# Design review: a minibinder for a DUF3168 protein

The target was a DUF3168 domain-containing protein from *Mesorhizobium*.

Target sequence: MPGYEDRREAILVRLYELMQTVDASFDPKRNVSELPDTARYVVLLDGAEHSVGTIPGRRSASEPPPQLIEMTPEVQFRVATKVKDATNVGTTLNLLRSQLIGIVLTDPTLLALTGRGQSAHYEGAQPATAQGRSTEGGIGVAFTITYLLRPGRAAA

Starting minibinder: GFSRKEKLELFRSIMRAYRRRVRAIRRRGRRRGAPAEARREERALARRTRRALQLYLSPAEIAEFAAL

Co-folded model of the target and the binder:
């Protein structure tokens, strides 16, 4: 697609790369809700996006005004808790959360894609529990990321 | 750089989107009988909206435009 950059996908791909750097023993997945409990997973959920404003300026048929877009991605760490001693699962998940937050909020490649190079924020974390199984530990880490949607110029 | 007129247009566009989303949150809260959850969602949305404004506007400009 010449003429524009897809910032949503570029942001999500960078998040996918960054989450893998936290702990290589976690198998990376994207937008997958059901997984066997035989491994450790780090899962990117793309999340919704919303237009939250229009940037003033040009209003032509070939160059509509840019839009400010807010993304709400989430990264989940999931562990199989069938291990004999699961005493430290909470500590482990919180350390992974802390490392992920630090990596995401300081990565210059990711930030360069965001609004004014500075629009990535940690929104919170929630425990995740699988129903109907033996114990399974998880934590979801939510972010808000804002980017500028610039319509592509008309291709020649 | 944006002119003052352009900054006001930006402020108004962001605030229109915010108000639309607040109405949607309140409607869902009424339908689900979950007013406390809706209030939490509104507060989170307000914080995110202020962050979006601050990408382009100073706190003084935000206060000025809010008072118009």
């Amino acid at each position: 697609m010449p003429g524009y950059e897809d910032r949503r996908e570029a942001i999500l791909v960078r998040l996918y790369e960054l989450m893998q750097t936290v702990d290589a023993s976690f198998d990376p997945k994207r937008n997958v809700s059901e997984l066997p409990d035989t491994a450790r997973y780090v899962v990117l959920l793309d999340g919704a996006e919303h237009s939250v404003g229009t940037i003033p300026g040009r209003r032509s048929a070939s160059e509509p005004p840019p839009q400010l877009i807010e993304m709400t991605p989430e990264v989940q760490f999931r562990v199989a808790t069938k291990v004999k001693d699961a005493t430290n699962v909470g500590t482990t998940l919180n350390l992974l959360r802390s490392q992920l937050i630090g990596i995401v909020l300081t990565d210059p490649t990711l930030l360069a894609l965001t609004g004014r190079g500075q629009s990535a924020h940690y929104e919170g974390a929630q425990p995740a529990t699988a129903q109907g199984r033996s114990t399974e530990g998880g934590i979801g880490v939510a972010f808000t990321i804002t980017y500028l949607l610039r319509p592509g110029r008309a291709a020649a | 750089g944006f002119s003052r007129k352009e900054k006001l247009e930006l402020f108004r566009s962001i605030m229109r989107a915010y108000r639309r989303r607040v109405r949607a949150i309140r409607r869902r809260g009424r339908r689900r009988g979950a007013p406390a959850e809706a209030r939490r969602e509104e507060r989170a949305l307000a914080r995110r909206t202020r962050r979006a404004l601050q990408l382009y506007l100073s706190p003084a400009e935000i206060a000025e435009f809010a008072a118009l």

All structures were predicted, and every binding verdict was computed from them rather than measured.

## 1. Glu6Leu/Ala52Asp

Predicted binding for Glu6Leu/Ala52Asp was far weaker than for the starting design, which remained the template. Binder Glu6, in helix 1, had rested on target Pro56, while binder Ala52, in helix 2, had grazed target Leu68. The variant could not be placed reliably. A carboxylate beside a leucine may have been costly, but the two changes were not separated.

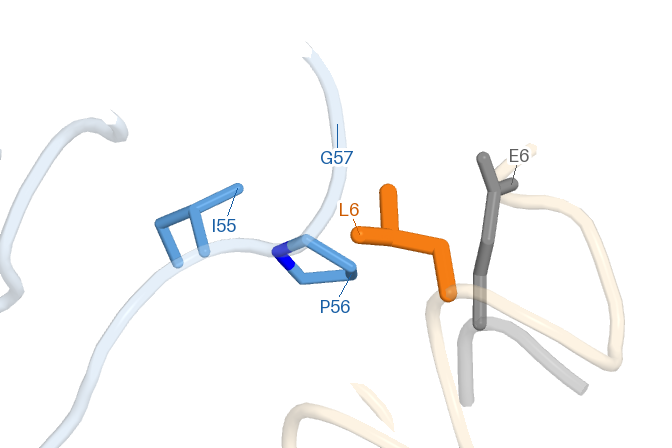
Glu6Leu laid onto the template's pose, with the old side chain gray, the new one orange and target Ile55, Pro56 and Gly57 blue. Here and below, any dashes link polar atoms that lie close in one sampled model; a bond that most other predictions lack is treated as absent in the text.

## 2. Glu6Pro/Ala52Met

With Glu6Pro/Ala52Met introduced, the computed verdict was a large impairment. The same positions, facing target Pro56 and Leu68, again gave no dependable pose. Proline lacks the backbone NH that helices use for hydrogen bonding and may have disturbed helix 1. Methionine's share of the loss was unknown.

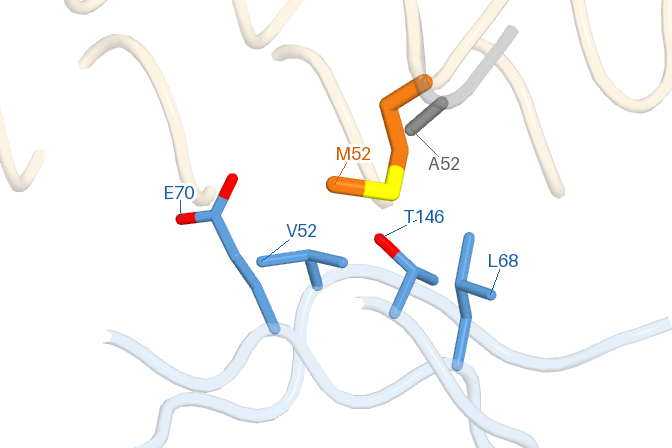
Ala52Met with target Val52, Leu68, Glu70 and Thr146.

## 3. Phe2Leu/Met15Leu/Leu55Ala

Taken together, Phe2Leu/Met15Leu/Leu55Ala appeared to disfavor predicted binding strongly. Binder Phe2 had covered target Ile55 and Pro56, whereas binder Met15 had no steady partner. Binder Leu55 had nestled among target Leu68, Arg116, Ser119 and Thr146. No convincing complex emerged, plausibly in part because alanine was too short to fill that site.

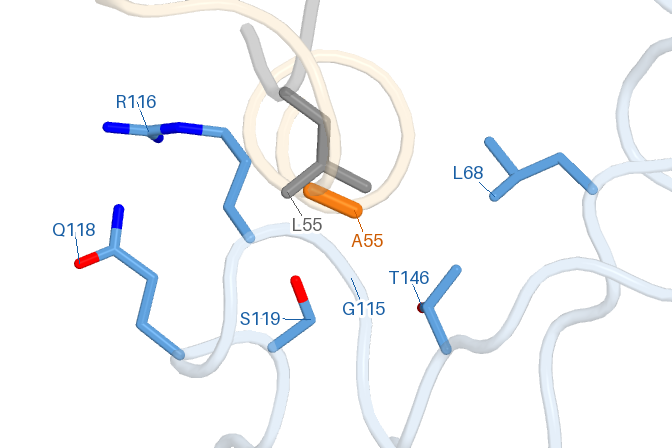
Leu55Ala with target Leu68, Arg116, Ser119 and Thr146.

## 4. Arg21Tyr/Tyr56His

Modelled binding for Arg21Tyr/Tyr56His fell far below the template's. Binder Arg21 had lain against target His50 and formed a salt bridge with Glu70. Binder Tyr56 had contacted target Ile55, Leu68 and Arg116. The new pose was uncertain, and either the lost charge or the smaller ring at position 56 could have been responsible.

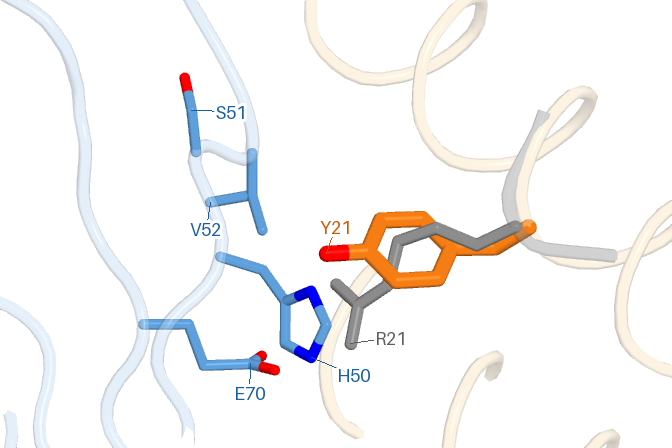
Arg21Tyr laid onto the template's pose, near target His50, Val52 and Glu70.

## 5. Phe2Tyr/Ile14Phe

For Phe2Tyr/Ile14Phe, the predicted verdict was improvement, and this design became the template. Binder Ile14, in helix 1, had only brushed target Val52, Gly53 and Leu68. Phenylalanine settled against them and reached target Ile55, its flat ring probably suiting the open surface over the glycine.

Binder Tyr2 kept target Pro56 but lost Ile55. Contacts also lapsed between binder Ala17 and target Val52, and between binder Tyr56 and target Leu68. Neither change was tested alone.

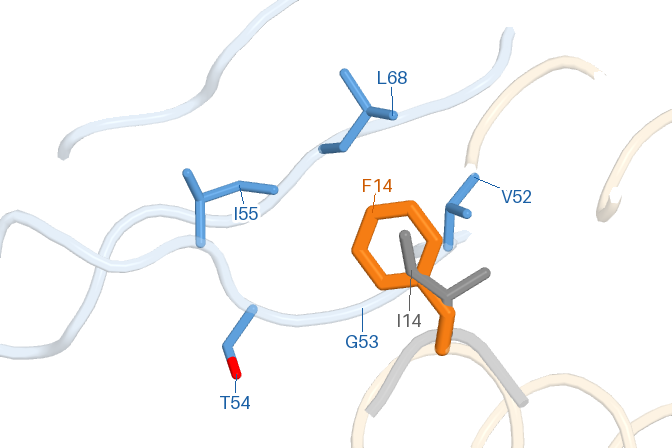
Ile14Phe with target Val52, Gly53, Ile55 and Leu68.

## 6. Ser13Tyr/Arg21Leu

As a pair, Ser13Tyr/Arg21Leu appeared highly unfavorable to modelled binding. Binder Ser13 had hydrogen-bonded to target Thr54, including its backbone, and binder Arg21 to target His50. The variant found no trustworthy pose. Tyrosine probably could not put its hydroxyl where serine's had been, and leucine's side chain cannot form hydrogen bonds.

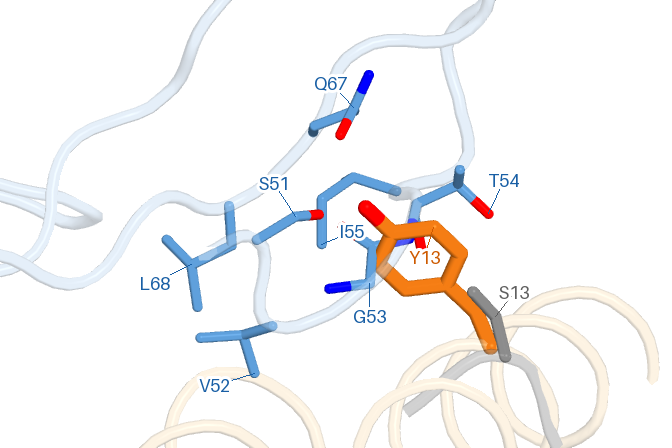
Ser13Tyr laid onto the template's pose, near target Gly53, Thr54 and Ile55.

## 7. Phe14Val/Arg21Lys/Ala52Gln

Expected binding for Phe14Val/Arg21Lys/Ala52Gln was much weaker than for the template. Valine removed the ring lying over target Val52 and Gly53, lysine replaced the guanidinium beside target His50, and glutamine brought a polar group toward target Leu68. Without a reliable pose, their effects could not be untangled.

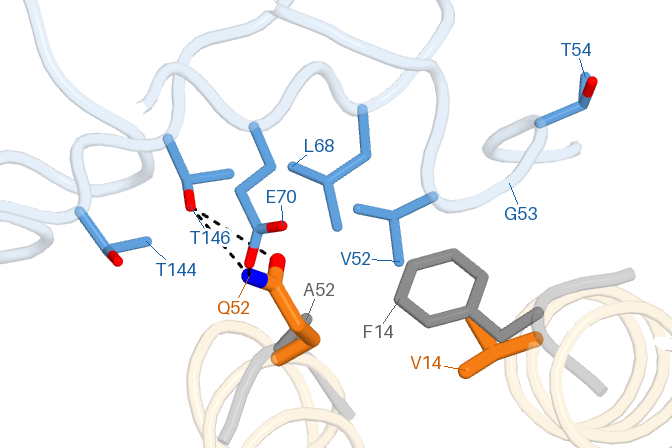
Phe14Val/Ala52Gln with target Val52, Gly53, Leu68 and Glu70.

## 8. Phe14Ile/Leu55Ala

Introducing Phe14Ile/Leu55Ala brought a large predicted impairment. Binder Ile14 merely skimmed target Val52 and Gly53. Binder Ala55 lost leucine's contacts with target Arg116 and Ser119, including the backbone hydrogen bond to Arg116, and only grazed Gly117 and Gln118. Binder Ala17 regained target Val52, apparently too little to offset looser packing on both helices.

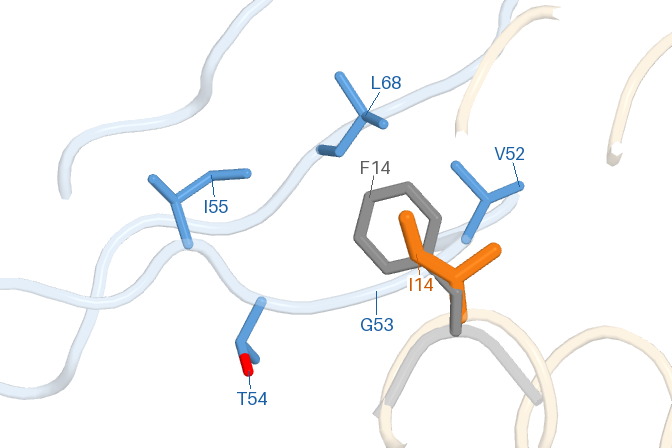
Phe14Ile with target Val52, Gly53, Ile55 and Leu68.

## 9. Tyr2Asp/Arg21Ser/Arg48His

In combination, Tyr2Asp/Arg21Ser/Arg48His appeared to disfavor computed binding heavily. Binder Arg48 had touched target Thr144 and paired with Glu70, a role unlikely to suit the shorter, mostly neutral histidine. The other changes shrank the side chains facing target Pro56 and His50. No credible pose showed which loss mattered most.

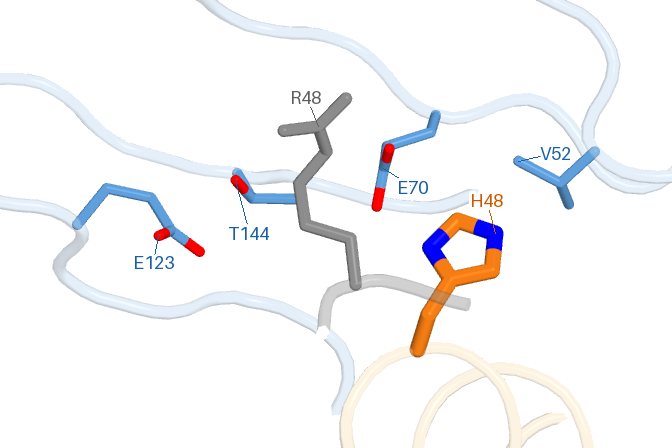
Arg48His with target Val52, Glu70, Glu123 and Thr144.

## 10. Leu10Asn/Phe14Tyr

Predicted affinity for Leu10Asn/Phe14Tyr was far lower than for the template. Binder Leu10 had leaned on target Ile55 and Pro56, next to the patch covered by binder Phe14. The new placement was unresolved. Both changes added polar groups facing a largely nonpolar surface, where shedding water may have gone uncompensated.

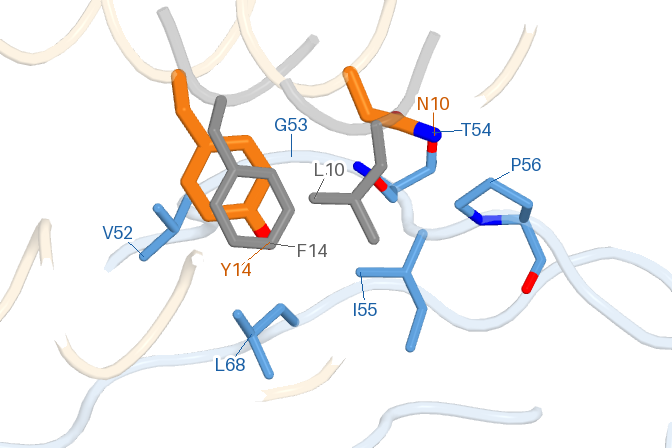
Leu10Asn/Phe14Tyr with target Val52, Ile55, Pro56 and Leu68.

## 11. Ala17Gln/Ala44Gly

With Ala17Gln/Ala44Gly, the computed verdict was improvement, and both changes entered the template. Binder Ala17 had scarcely reached the target strand around Val52, whereas the longer glutamine lay against that valine. Binder position 44, in helix 2, made no steady contact before or after. The extra reach was a plausible explanation, though an indirect effect of glycine could not be excluded.

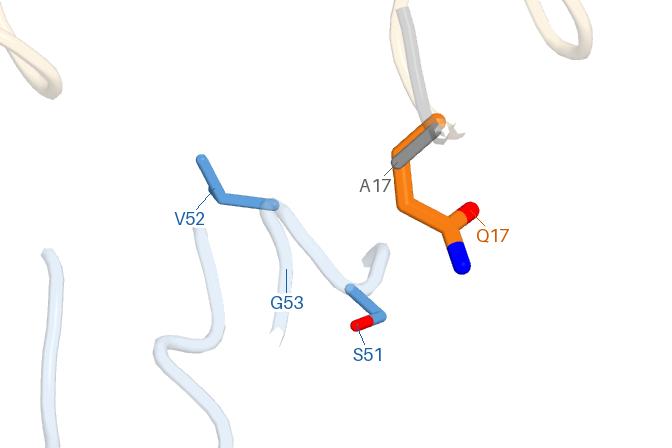
Ala17Gln with target Ser51, Val52 and Gly53.

## 12. Arg51Tyr/Leu55Ile

Together, Arg51Tyr/Leu55Ile appeared to weaken predicted binding greatly. Binder Arg51 had rested on target His121 and formed a salt bridge with Glu123, while binder Leu55 had engaged target Arg116 through packing and a backbone hydrogen bond. No clear pose resulted. Tyrosine removed the positive charge, and isoleucine's branch near the backbone may have fitted poorly.

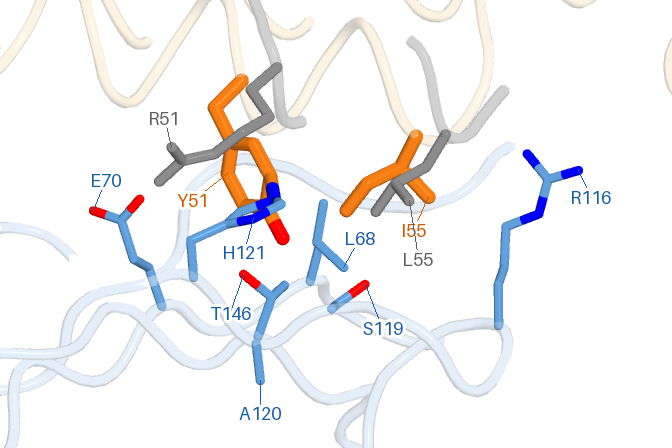
Arg51Tyr/Leu55Ile with target Leu68, Arg116, Ser119 and His121.

## 13. Arg31Glu/Gln54Glu/Leu55Met

Modelled binding for Arg31Glu/Gln54Glu/Leu55Met was stronger than for the template, which this design replaced. Binder Met55 kept the packing and backbone hydrogen bond with target Arg116 and also reached Leu68, Gly115 and Ser119. Its flexible, unbranched chain may have followed that surface more closely. Binder positions 31 and 54 stayed out of steady contact, but their altered charge could also have contributed.

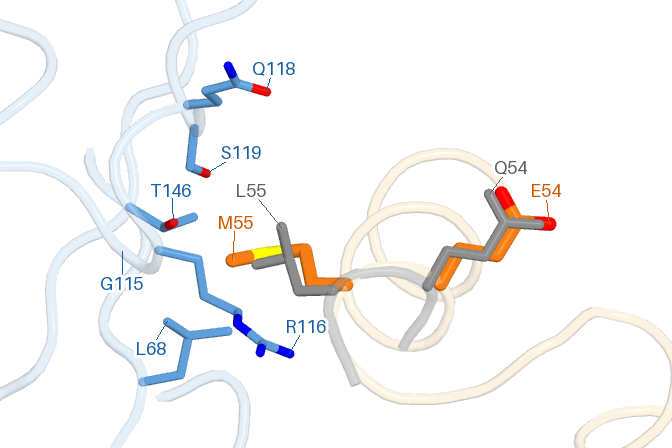
Gln54Glu/Leu55Met with target Leu68, Gly115, Arg116 and Ser119.

## 14. Phe14Ile/Met55Pro

The predicted verdict on Phe14Ile/Met55Pro was severe impairment. The design gave up both the ring over target Val52 and Gly53 and the methionine beside target Arg116, and it could not be positioned with confidence. Proline may also have distorted the end of helix 2.

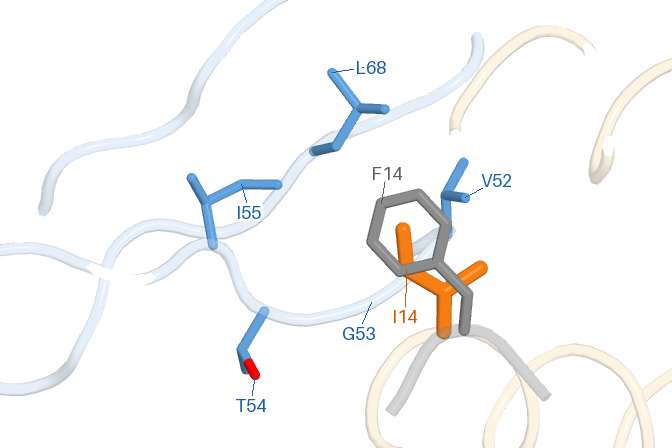
Phe14Ile laid onto the template's pose, near target Val52, Gly53, Ile55 and Leu68.

## 15. Phe14Ile/Ala24Glu

Taken jointly, Phe14Ile/Ala24Glu appeared to disfavor modelled binding sharply. Binder Ile14 held on to target Val52 but lost Gly53, Ile55 and Leu68, and binder Arg51 lost a hydrogen bond to target Thr144. Binder position 24 had no steady partner in either form. The contacts pointed toward the missing ring, although the added glutamate was not ruled out.

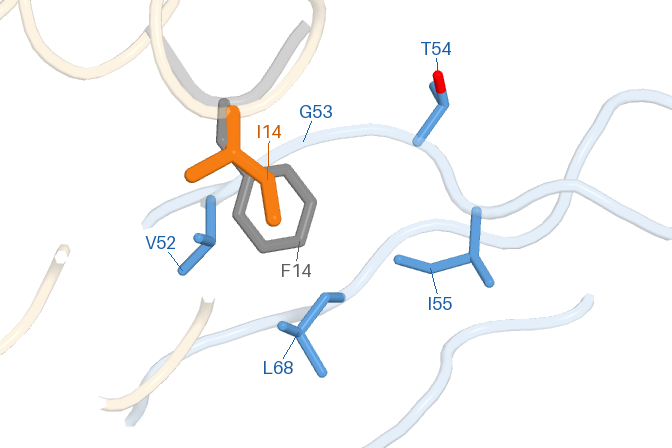
Phe14Ile beside target Val52, Gly53, Ile55 and Leu68.

## 16. Glu54Arg/Met55Ile

Computed binding for Glu54Arg/Met55Ile was weaker than for the template. Binder Ile55 met only target Gly117, giving up methionine's contacts and the backbone hydrogen bond to target Arg116. Binder position 54 remained without a steady partner, and binder Tyr2 gained a hydrogen bond to the backbone of target Pro56. As in design 12, isoleucine's shape may have been a poor match.

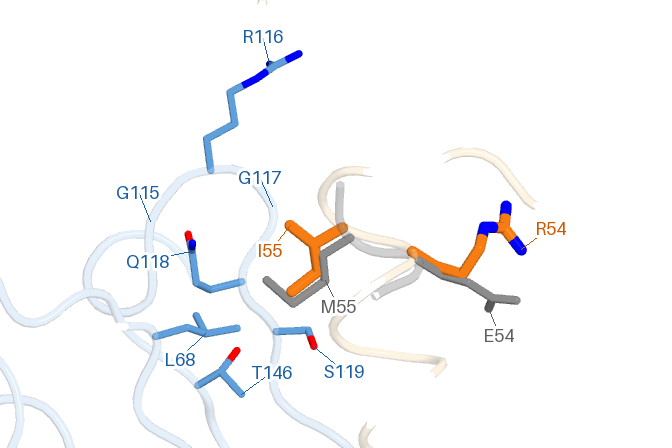
Glu54Arg/Met55Ile with target Leu68, Arg116, Gly117 and Ser119.

## 17. Phe14Ile/Ala52Tyr

With Phe14Ile/Ala52Tyr introduced, the predicted verdict was essentially no change, and the template was kept. Binder Ile14 again contacted only target Val52, and binder Met55 lost target Gly115 and Ser119. However, where alanine had hardly reached the surface, binder Tyr52 spread across target Val52, Leu68, Glu70 and Thr146 and hydrogen-bonded to Glu70. Every other design with Phe14Ile had fared far worse, so a ring supplied from helix 2 probably compensated for the one lost from helix 1.

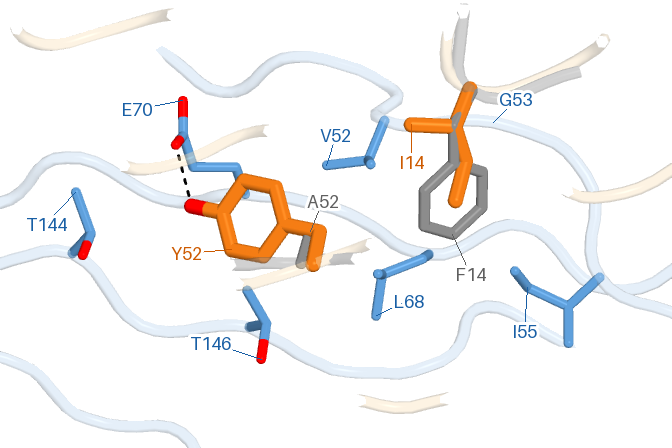
Phe14Ile/Ala52Tyr with target Val52, Leu68, Glu70 and Thr146.

## 18. Gln17Asn/Arg21Glu

As a pair, Gln17Asn/Arg21Glu appeared to disfavor predicted binding strongly. Binder Gln17 had contacted target Val52, and binder Arg21 target His50. The variant yielded no reliable complex. Asparagine may have fallen short of the valine, and glutamate may have been repelled by nearby target Glu70.

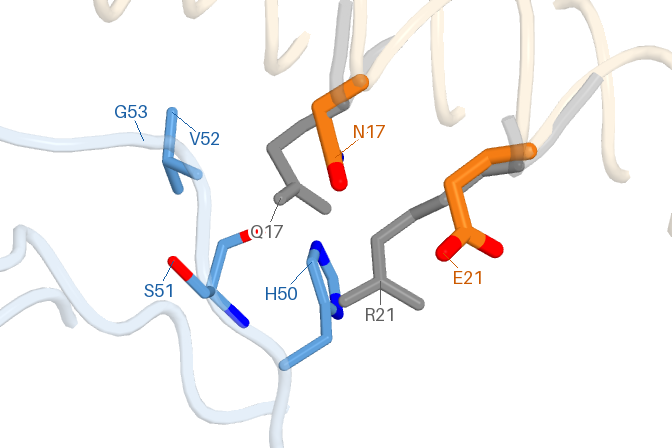
Gln17Asn/Arg21Glu laid onto the template's pose, near target His50, Ser51 and Val52.

## The resulting binder

Design 13 was the best overall, with far better predicted binding than the start. It carried Phe2Tyr/Ile14Phe/Ala17Gln/Arg31Glu/Ala44Gly/Gln54Glu/Leu55Met, and its interface was modelled with confidence.

Final sequence: GYSRKEKLELFRSFMRQYRRRVRAIRRRGRERGAPAEARREERGLARRTRRALEMYLSPAEIAEFAAL

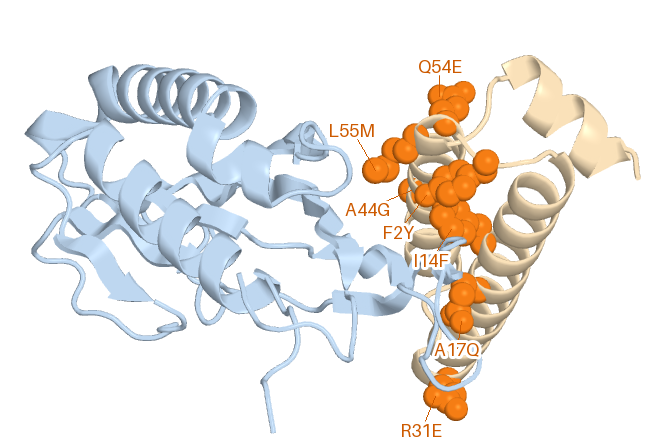
The final complex, with the target pale blue, the binder pale orange and side chains that differ from the start as orange spheres.

## What this target wants from a binder

Because changes always came in groups, preferences at single positions remained inferences. The predictions favored phenylalanine at binder position 14, covering target Val52, Gly53, Ile55 and Leu68. At binder position 55 they favored methionine, spanning target Leu68 and the loop around Arg116, with leucine also workable. Tyrosine at binder position 52 seemed to offer another route to target Val52 and Leu68, but was never combined with binder Phe14.

Around this core, the favored design had a small hydrogen-bonding residue, binder Ser13, facing target Thr54, and a longer one, binder Gln17, reaching target Val52. Binder Tyr2, Glu6 and Leu10 gathered around target Pro56, and binder Tyr56 lay against target Ile55 and Arg116. Arginines served the polar edge: binder Arg21 met target His50, binder Arg48 paired with target Glu70, and binder Arg47 and Arg51 paired with target Glu123.

On the binder, the predictions argued against shrinking Phe14 without a compensating ring, placing alanine, isoleucine or proline at 55, and making positions 10 and 14 more polar. Designs that enlarged Ser13 or replaced Glu6, Arg21, Arg48, Arg51 or Tyr56 were also predicted to bind far more weakly.